User: The target is lipoate--protein ligase: MYYGEFKAPKGIIKVSLELDGTVISDINISGDFFMYPEEALDDLERLLVGAKAERAELSKLIEEFYGQRQIQAPMLTPDCFVEAIMRAVRR

The starting antibody Fv, numbered sequentially along each chain, is: VH: QVQLVQSGAEVKKPGASVKVSCKASGYNFLLYPINWVRQATGQGLEWMGWMQPLVGRTGYAQKFQGRVTMTRNTSISTAYMELSSLRSEDTAVYYCARGGSGSSSSSYGALDVWGQGTTVTVSS VL: QSVLTQPPSVSAAPGQKVTISCSGSSSNIGSRNVYWYQQLPGTAPKLLIYSNKPASSGIPDRFSGSKSGTSATLGITGLQTGDEADYYCGTTDSRLAIGPVFGGGTKLTVL

Backbone model:
Amino acid sequence: MYYGEFKAPKGIIKVSLELDGTVISDINISGDFFMYPEEALDDLERLLVGAKAERAELSKLIEEFYGQRQIQAPMLTPDCFVEAIMRAVRR
Amino acid sequence: QVQLVQSGAEVKKPGASVKVSCKASGYNFLLYPINWVRQATGQGLEWMGWMQPLVGRTGYAQKFQGRVTMTRNTSISTAYMELSSLRSEDTAVYYCARGGSGSSSSSYGALDVWGQGTTVTVSS
Amino acid sequence: QSVLTQPPSVSAAPGQKVTISCSGSSSNIGSRNVYWYQQLPGTAPKLLIYSNKPASSGIPDRFSGSKSGTSATLGITGLQTGDEADYYCGTTDSRLAIGPVFGGGTKLTVL
């Protein structure tokens, strides 16, 4: 179990994850922030399983997710999630 | 109603390729991976790989590396599996199945919706 | 051969209870969720059990799952002739790439 946090201007992102080698095998994202659509966080968690825990791969996936899902999350960019995940992996 | 509908049966000669389609409906195709699983007559289930439609990311079982390609067309919510250099032992029913079932991210190995199957027969 | 080991067959009479075992290791069943699939004759597999419960409301609660250590068990009570099928356990394995790992399957015969 790995854990990381990232403080964004409008809240905090908390990440707990497990790795199979370098690949995310389980992830839970929580914290105090606004994100719409309301099911988006569950969708993001599902999409992150199977991704390598590497900055470039995570950035590409989360950026595409934001665009395709038309995410509304004031001052909460894809990089906020990438940083929270990378902090969890680095300890 | 979540559905996966596959293309029809195929008969191929050794050395040919086959491409099976899997059309999804009733859910957001981009948000769930599609797995491909095959089953030879009287045998068990054999996982071939998965494809995540959002960015087209794939993961293939080692046995099929180099012979299988999994793709999609997001505009028609359709996944494809192409298997090349066919041999008689590739004769099987090929299934597509949606992964990532359940209410939490911890449920990543469950295949909750299956296509009806596509019979591929490889014979000389 | 198979990472997960199941008995090849089991049988019981209508109305009885049957269990189907699935043996694995600490890298799979010991640390991961276990799923069960039912494959009726001539049909595609269907997700039957998610961890310990029926996977959907359309599946009778006389189907149940459990695990202990590195083994998992599918339980079926009140057997009906329509339960005659092949049953597969499935999970993931920390030593392998993300993707399901299946048991070899168990044929249930209802006599």
């Amino acid at each position: 179990m790995y854990y990381g946090e990232f403080k964004a201007p409008k809240g905090i992102i908390k990440v707990s994850l497990e790795l199979d080698g370098t690949v995310i095998s389980d992830i839970n994202i929580s914290g105090d922030f606004f994100m719409y659509p309301e099911e988006a966080l569950d969708d993001l968690e599902r999409l992150l399983v199977g991704a390598k825990a590497e900055r470039a791969e995570l950035s590409k996936l989360i950026e595409e997710f934001y665009g395709q899902r038309q995410i509304q999350a004031p001052m909460l960019t894809p990089d906020c999630f990438v940083e929270a995940i990378m902090r969890a992996v680095r300890r | 109603q979540v559905q996966l509908v596959q293309s029809g049966a195929e008969v191929k000669k050794p050395g040919a390729s086959v491409k099976v389609s899997c059309k999804a409906s009733g859910y957001n195709f981009l948000l769930y991976p599609i797995n491909w699983v095959r089953q030879a007559t009287g045998q068990g289930l054999e996982w071939m790989g998965w494809m995540q439609p959002l960015v087209g990311r794939t993961g293939y079982a080692q046995k099929f590396q180099g012979r299988v390609t999994m793709t999609r067309n997001t505009s028609i919510s359709t996944a494809y599996m192409e298997l090349s250099s066919l041999r008689s032992e590739d004769t099987a029913v090929y299934y597509c199945a949606r992964g990532g079932s359940g209410s939490s991210s911890s449920s990543y190995g469950a295949l909750d919706v299956w296509g009806q199957g596509t019979t591929v027969t490889v014979s000389s | 051969q198979s990472v997960l080991t199941q008995p090849p067959s089991v049988s019981a009479a209508p109305g009885q209870k049957v269990t189907i075992s699935c043996s694995g290791s600490s890298s799979n069943i010991g640390s991961r969720n276990v799923y069960w699939y039912q494959q009726l004759p001539g049909t595609a597999p269907k997700l039957l059990i998610y961890s310990n419960k029926p996977a959907s409301s359309g599946i009778p609660d006389r189907f149940s799952g459990s695990k202990s250590g590195t083994s998992a068990t599918l339980g079926i009570t009140g057997l009906q002739t329509g339960d005659e099928a092949d049953y597969y356990c499935g999970t993931t394995d920390s030593r392998l790439a993300i993707g399901p790992v299946f048991g070899g399957g168990t044929k249930l015969t209802v006599l």

Reply: The structures and binding effects described here may be plausible, but they are predictions, not measurements.

User: What does the first step, VH R57P in CDR-H2, do?

Reply: Predicted binding is far weaker. VH Arg57 hydrogen-bonds to the backbone of target Gly50, rests against Ala51 and forms a salt bridge with Glu57. The variant has no reliable pose, but proline can supply neither polar interaction, which probably matters. The starting design remains the parent sequence.

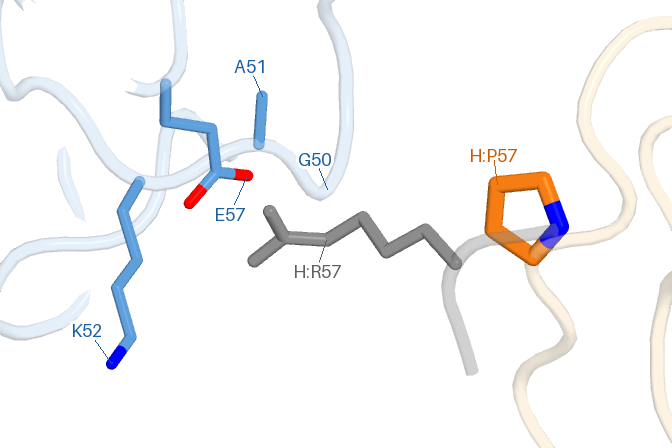
VH R57P near target Gly50, Ala51 and Glu57, with the old side chain gray, the new one orange and target residues blue. In every panel, a dashed line is a polar contact in that particular model; the text follows the consensus of the predictions, so the two can differ.

User: What about VH R57K with VH S106T and VL I98L?

Reply: This scores far below the parent sequence and is dropped. Before the edits, VH Ser106 grazes target Asp26 and VL Ile98 lies against target Ser25; afterwards, the binding geometry is uncertain. Lysine keeps the charge of VH Arg57 but may not reproduce its hydrogen bonding, though any of the edits could be responsible.

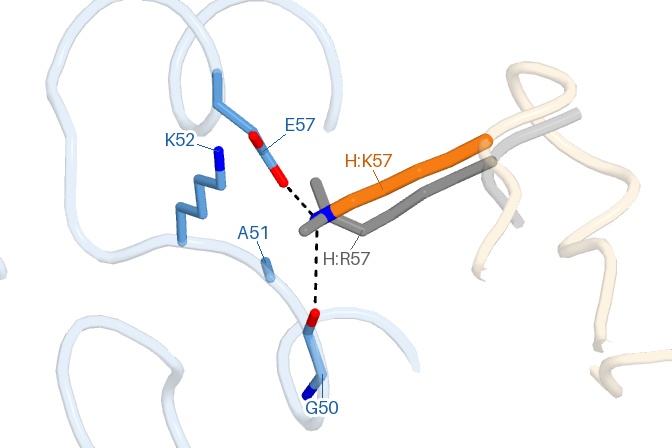
VH R57K beside target Gly50, Ala51 and Glu57.

User: And VH Q52F alone, in CDR-H2?

Reply: Computed binding goes down, so glutamine stays. VH Gln52 sits against Leu47 on a target helix. A rigid phenyl ring may be too bulky there, although no dependable model of the complex shows this.

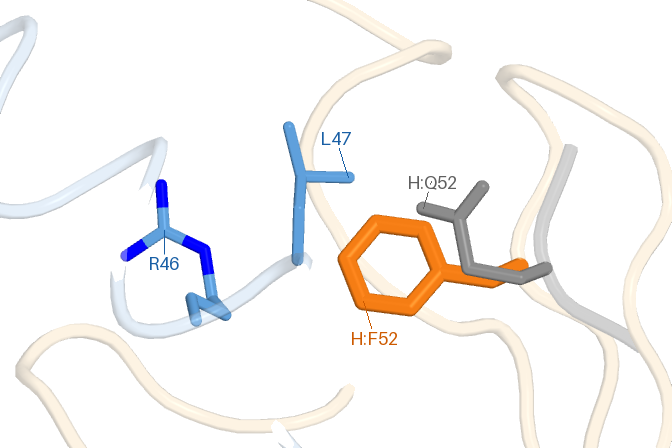
VH Q52F next to target Arg46 and Leu47.

User: How do VH W50T, VH V55R and VL D93R fare?

Reply: They are predicted to be very damaging and are discarded. In the parent sequence, VH Trp50 covers target Gly50, VH Val55 meets target Leu61 and Glu64, and VL Asp93 has no stable contact. The variant cannot be placed with confidence. Removing a broad ring and putting a long, charged side chain beside a leucine could both spoil CDR-H2 packing.

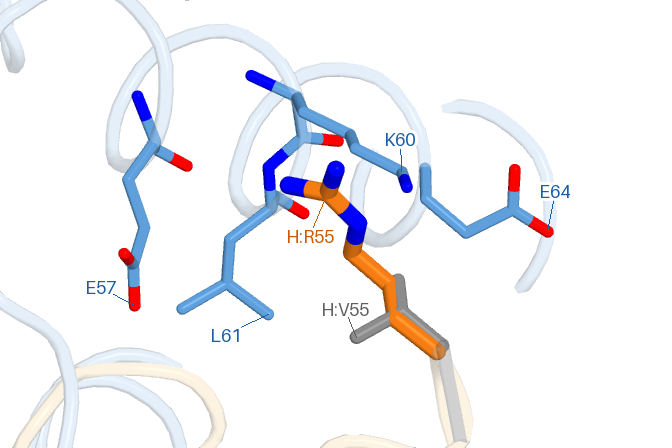
VH V55R laid onto the parent sequence's pose, near target Leu61 and Glu64.

User: What happens with VH L31F and VH S104G?

Reply: Predicted binding is stronger, and this becomes the parent sequence. In CDR-H1, VH Leu31 contacts target Asp43 and Arg69. Phenylalanine keeps those, adds Phe65 and Gln68, and makes a backbone hydrogen bond to target Arg46, which VH Pro33 now also meets. In CDR-H3, VH Gly104 brushes target Asp26 and Ile27 where serine had no steady contact, while VH Ser105 loses its hydrogen bond to Asp26. The larger ring plausibly fills space between the target helices, but neither edit is tested alone.

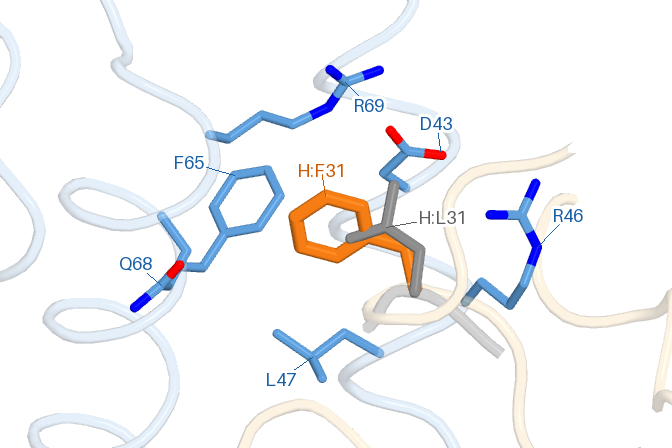
VH L31F among target Asp43, Arg46, Phe65, Gln68 and Arg69.

User: What about VH Y108F, VL S94K and VL I98V?

Reply: Computed binding is about level, so the parent sequence stands. Either ring at VH 108, in CDR-H3, lies on target Val49. In CDR-L3, VL Lys94 loses serine's faint contact with target Asp20, and VL Val98 only skims the target where isoleucine rested on its Val23 and Ser25.

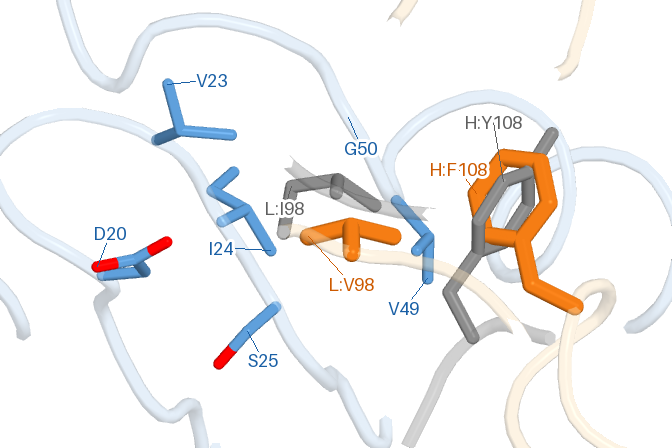
VL I98V and VH Y108F with target Val23, Ser25 and Val49.

User: And VH F31L, VH Q52L and VL N28Y?

Reply: The set is predicted to weaken binding greatly and is not kept. No trustworthy pose emerges. Reverting VH Phe31 presumably gives up its wider helix contacts, and VH Leu52 removes a polar amide beside target Leu47. VL Asn28, in CDR-L1, has no steady contact to lose, but its edit cannot be excluded as a cause.

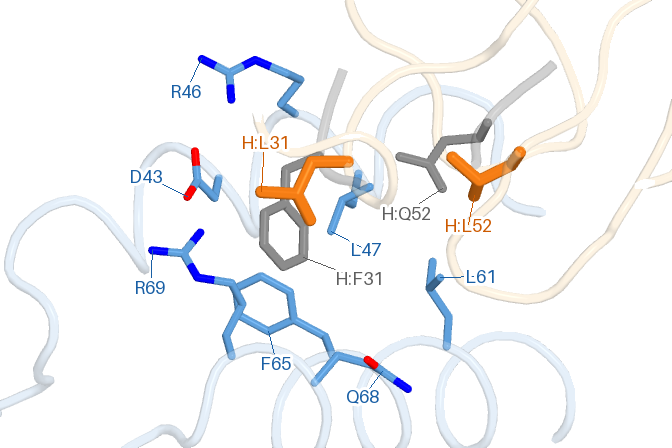
VH F31L and VH Q52L near target Leu47, Phe65 and Arg69.

User: The next step combines VH Y32W, G102Y and G104K. What results?

Reply: The edits are predicted to be tolerated, without gain, and are not carried forward. VH Trp32 leans on target Arg46 as tyrosine does, while VH Tyr102 loses glycine's glancing contact with it. VH Lys104 forms salt bridges with target Asp42 and Glu45. Such pairs may add little when water already solvates the charges well, or the other edits may offset them.

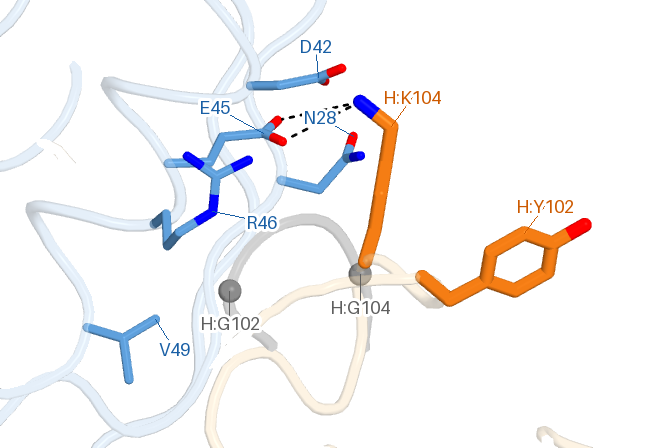
VH G104K and VH G102Y with target Asp42, Glu45 and Arg46.

User: What if VH Y108F and VL I98V come with VH S101G?

Reply: This scores above the parent sequence and replaces it. VH Phe108 stays on target Val49, and VL Val98 contacts target Asp20 as well as Val23 and Ser25. VL Arg32 gains a salt bridge with target Glu18, while VH Ser106 loses a backbone hydrogen bond to target Asp26. VH 101 has no steady contact either way, so glycine might act through the shape of CDR-H3. The earlier neutral combination also carried VL S94K, so the comparison does not isolate glycine.

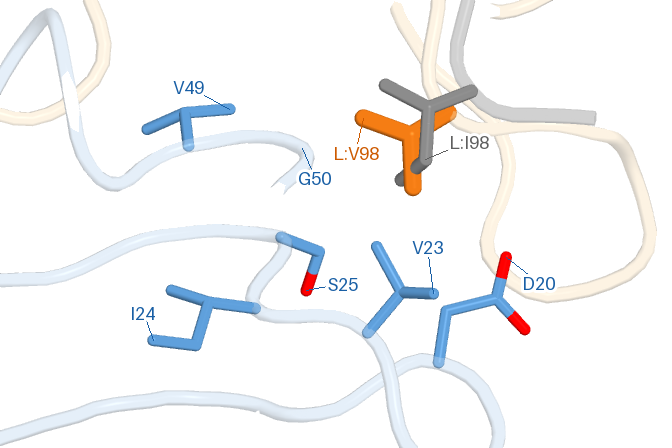
VL I98V beside target Asp20, Val23 and Ser25.

User: How about VH F31L and VH Q52L with VL R32N?

Reply: Computed binding goes down sharply, leaving the parent sequence in place. The new contacts cannot be modelled reliably, but neutral asparagine cannot replace the salt bridge from VL Arg32 to target Glu18. The VH pair again accompanies a large loss, which casts suspicion on it without separating its members.

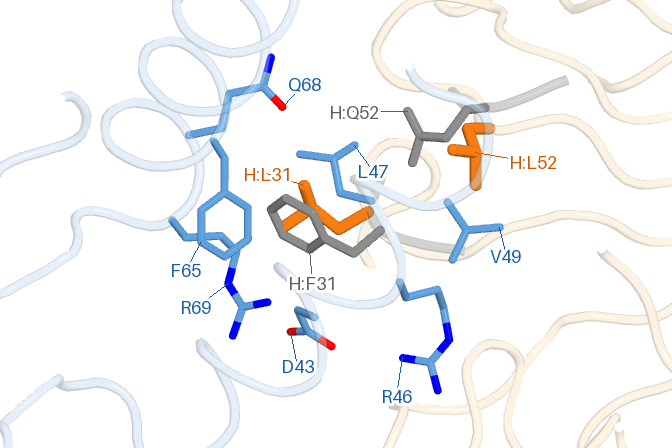
VH F31L and VH Q52L facing target Asp43, Leu47 and Phe65.

User: And VL R32Y by itself?

Reply: Predicted binding is much weaker, so this CDR-L1 arginine stays. Tyrosine only grazes target Glu18 and Ser25, and VH Val55 loses contact with target Glu64. This single edit suggests that a positive charge suits this acidic target strand better than an aromatic ring.

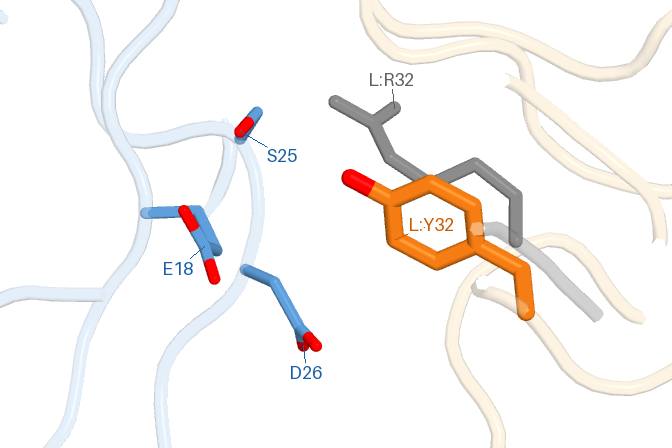
VL R32Y near target Glu18, Ser25 and Asp26.

User: What does VL L96H do in CDR-L3?

Reply: It is predicted to be advantageous and joins the parent sequence. Leucine lightly touches target Asp20 and histidine has no stable contact, so the benefit looks indirect. VL Arg32 gains hydrogen bonds to the side chain and backbone of target Ser25, and VL Val98 trades target Asp20 for Val49. VH Gly100 loses a backbone hydrogen bond to target Arg46.

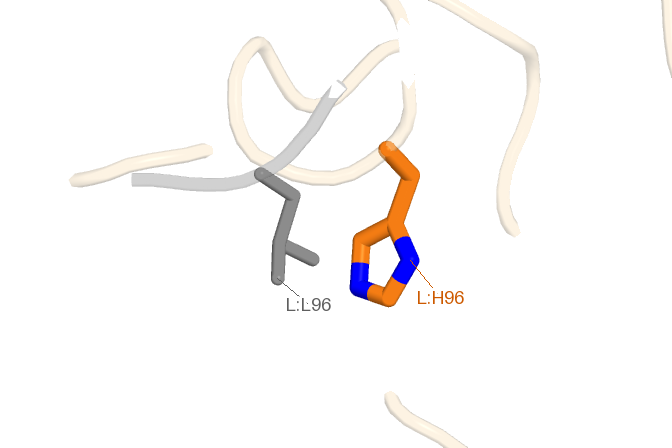
VL L96H, with no target residue close enough to be drawn.

User: What about VH Y32R, L54D and G99S?

Reply: These score far below the parent sequence and are dropped. VH Leu54 normally nestles among target Leu47, Glu64, Phe65 and Gln68, while VH Tyr32 and, faintly, VH Gly99 meet target Arg46. The variant's placement is uncertain. Aspartate would bring charge into a partly hydrophobic patch beside a glutamate, and arginine would face another arginine, so repulsion is plausible at both sites.

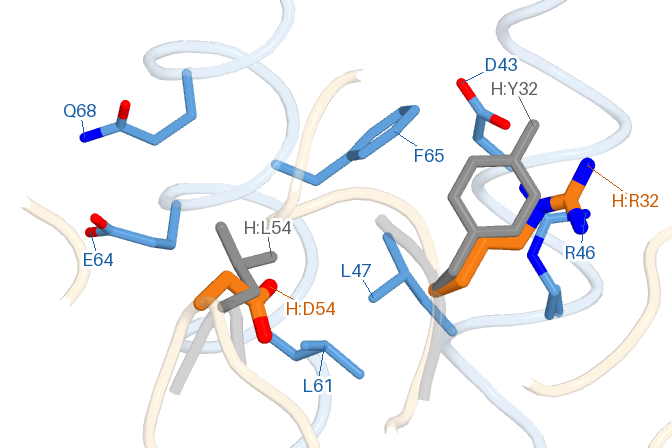
VH L54D and VH Y32R laid onto the parent sequence's pose, near target Arg46, Leu47, Glu64 and Phe65.

User: And VH G109Y with VL G99N and VL P100L?

Reply: Computed binding goes up, and all three enter the parent sequence. Where glycine had no steady contact, VH Tyr109 in CDR-H3 lies against target Val49 and hydrogen-bonds to the backbone of Ser25. Neither VL position engages the target before or after, but nearby VL Ala97 gains packing and a backbone hydrogen bond with target Asp20. VL Arg32 loses its bonds to target Ser25, and VH Val55 its contact with target Glu64. Tyrosine's ring and hydroxyl offer a likely explanation, though reshaping of CDR-L3 may contribute.

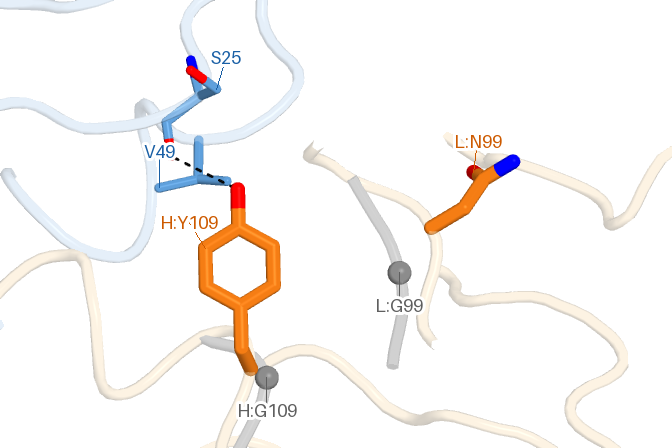
VH G109Y and VL G99N with target Ser25 and Val49.

User: What follows from VH S105A?

Reply: Predicted binding is essentially unchanged, and serine is retained. Alanine still fits against target Ile27 and Glu45 but cannot make serine's hydrogen bond to the Ile27 backbone. That bond apparently contributes little overall.

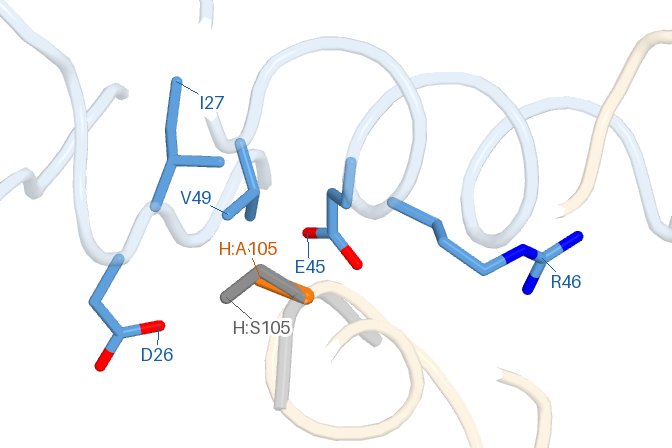
VH S105A beside target Ile27 and Glu45.

User: And VH F108Y?

Reply: This is predicted to weaken binding, so phenylalanine stays. Both rings contact target Val49, but with tyrosine VH Ser107 loses its hydrogen bond to target Arg46. The added hydroxyl may nudge CDR-H3 in this background.

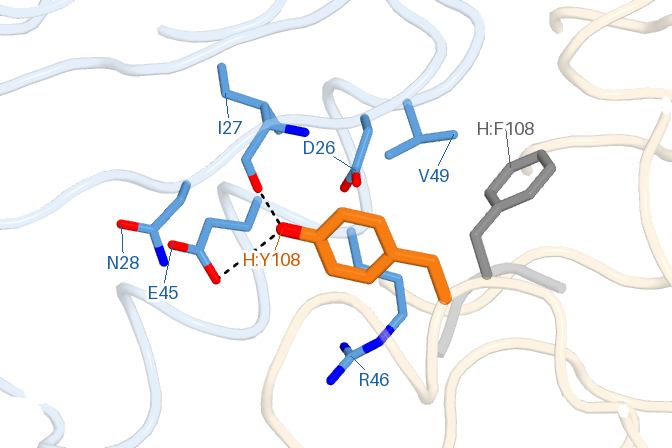
VH F108Y near target Arg46 and Val49.

User: Which design is best overall?

Reply: The last parent sequence, which scores far above the start and has a confidently predicted interface. It carries VH L31F, S101G, S104G, Y108F and G109Y, with VL L96H, I98V, G99N and P100L.

Its sequence is: VH: QVQLVQSGAEVKKPGASVKVSCKASGYNFLFYPINWVRQATGQGLEWMGWMQPLVGRTGYAQKFQGRVTMTRNTSISTAYMELSSLRSEDTAVYYCARGGGGSGSSSFYALDVWGQGTTVTVSS VL: QSVLTQPPSVSAAPGQKVTISCSGSSSNIGSRNVYWYQQLPGTAPKLLIYSNKPASSGIPDRFSGSKSGTSATLGITGLQTGDEADYYCGTTDSRHAVNLVFGGGTKLTVL

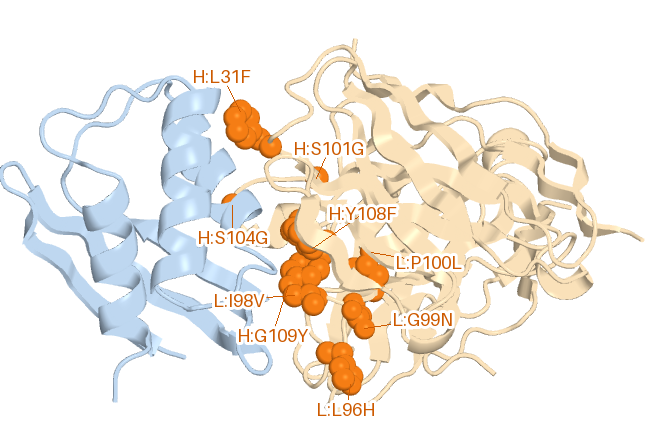
The whole final complex, with the target pale blue, the binder pale orange and side chains that differ from the start as orange spheres.

User: What does this target want from a binder?

Reply: The predictions favor hydrophobic and aromatic side chains against its helices: VH Phe31 and Leu54 around target Phe65, VH Val55 on target Leu61, and a ring at VH 32 on target Arg46. At the target loop containing Val49 and Gly50, they favor VH Trp50, Phe108 and Tyr109, along with VH Arg57, which ends up hydrogen-bonding to the backbone of target Leu47, Val49 and Gly50. Along the strands, they favor VL Arg32 opposite target Glu18 and a compact hydrophobic residue at VL 98. The hydroxyl of VH Ser105 appears dispensable.

Single edits argue against proline at VH 57, phenylalanine in place of VH Gln52, and tyrosine at VL 32 or VH 108. Combined edits suggest, less firmly, avoiding charge at VH 32, 54 and 55, lysine at VH 57, and smaller residues at VH 31 and 50.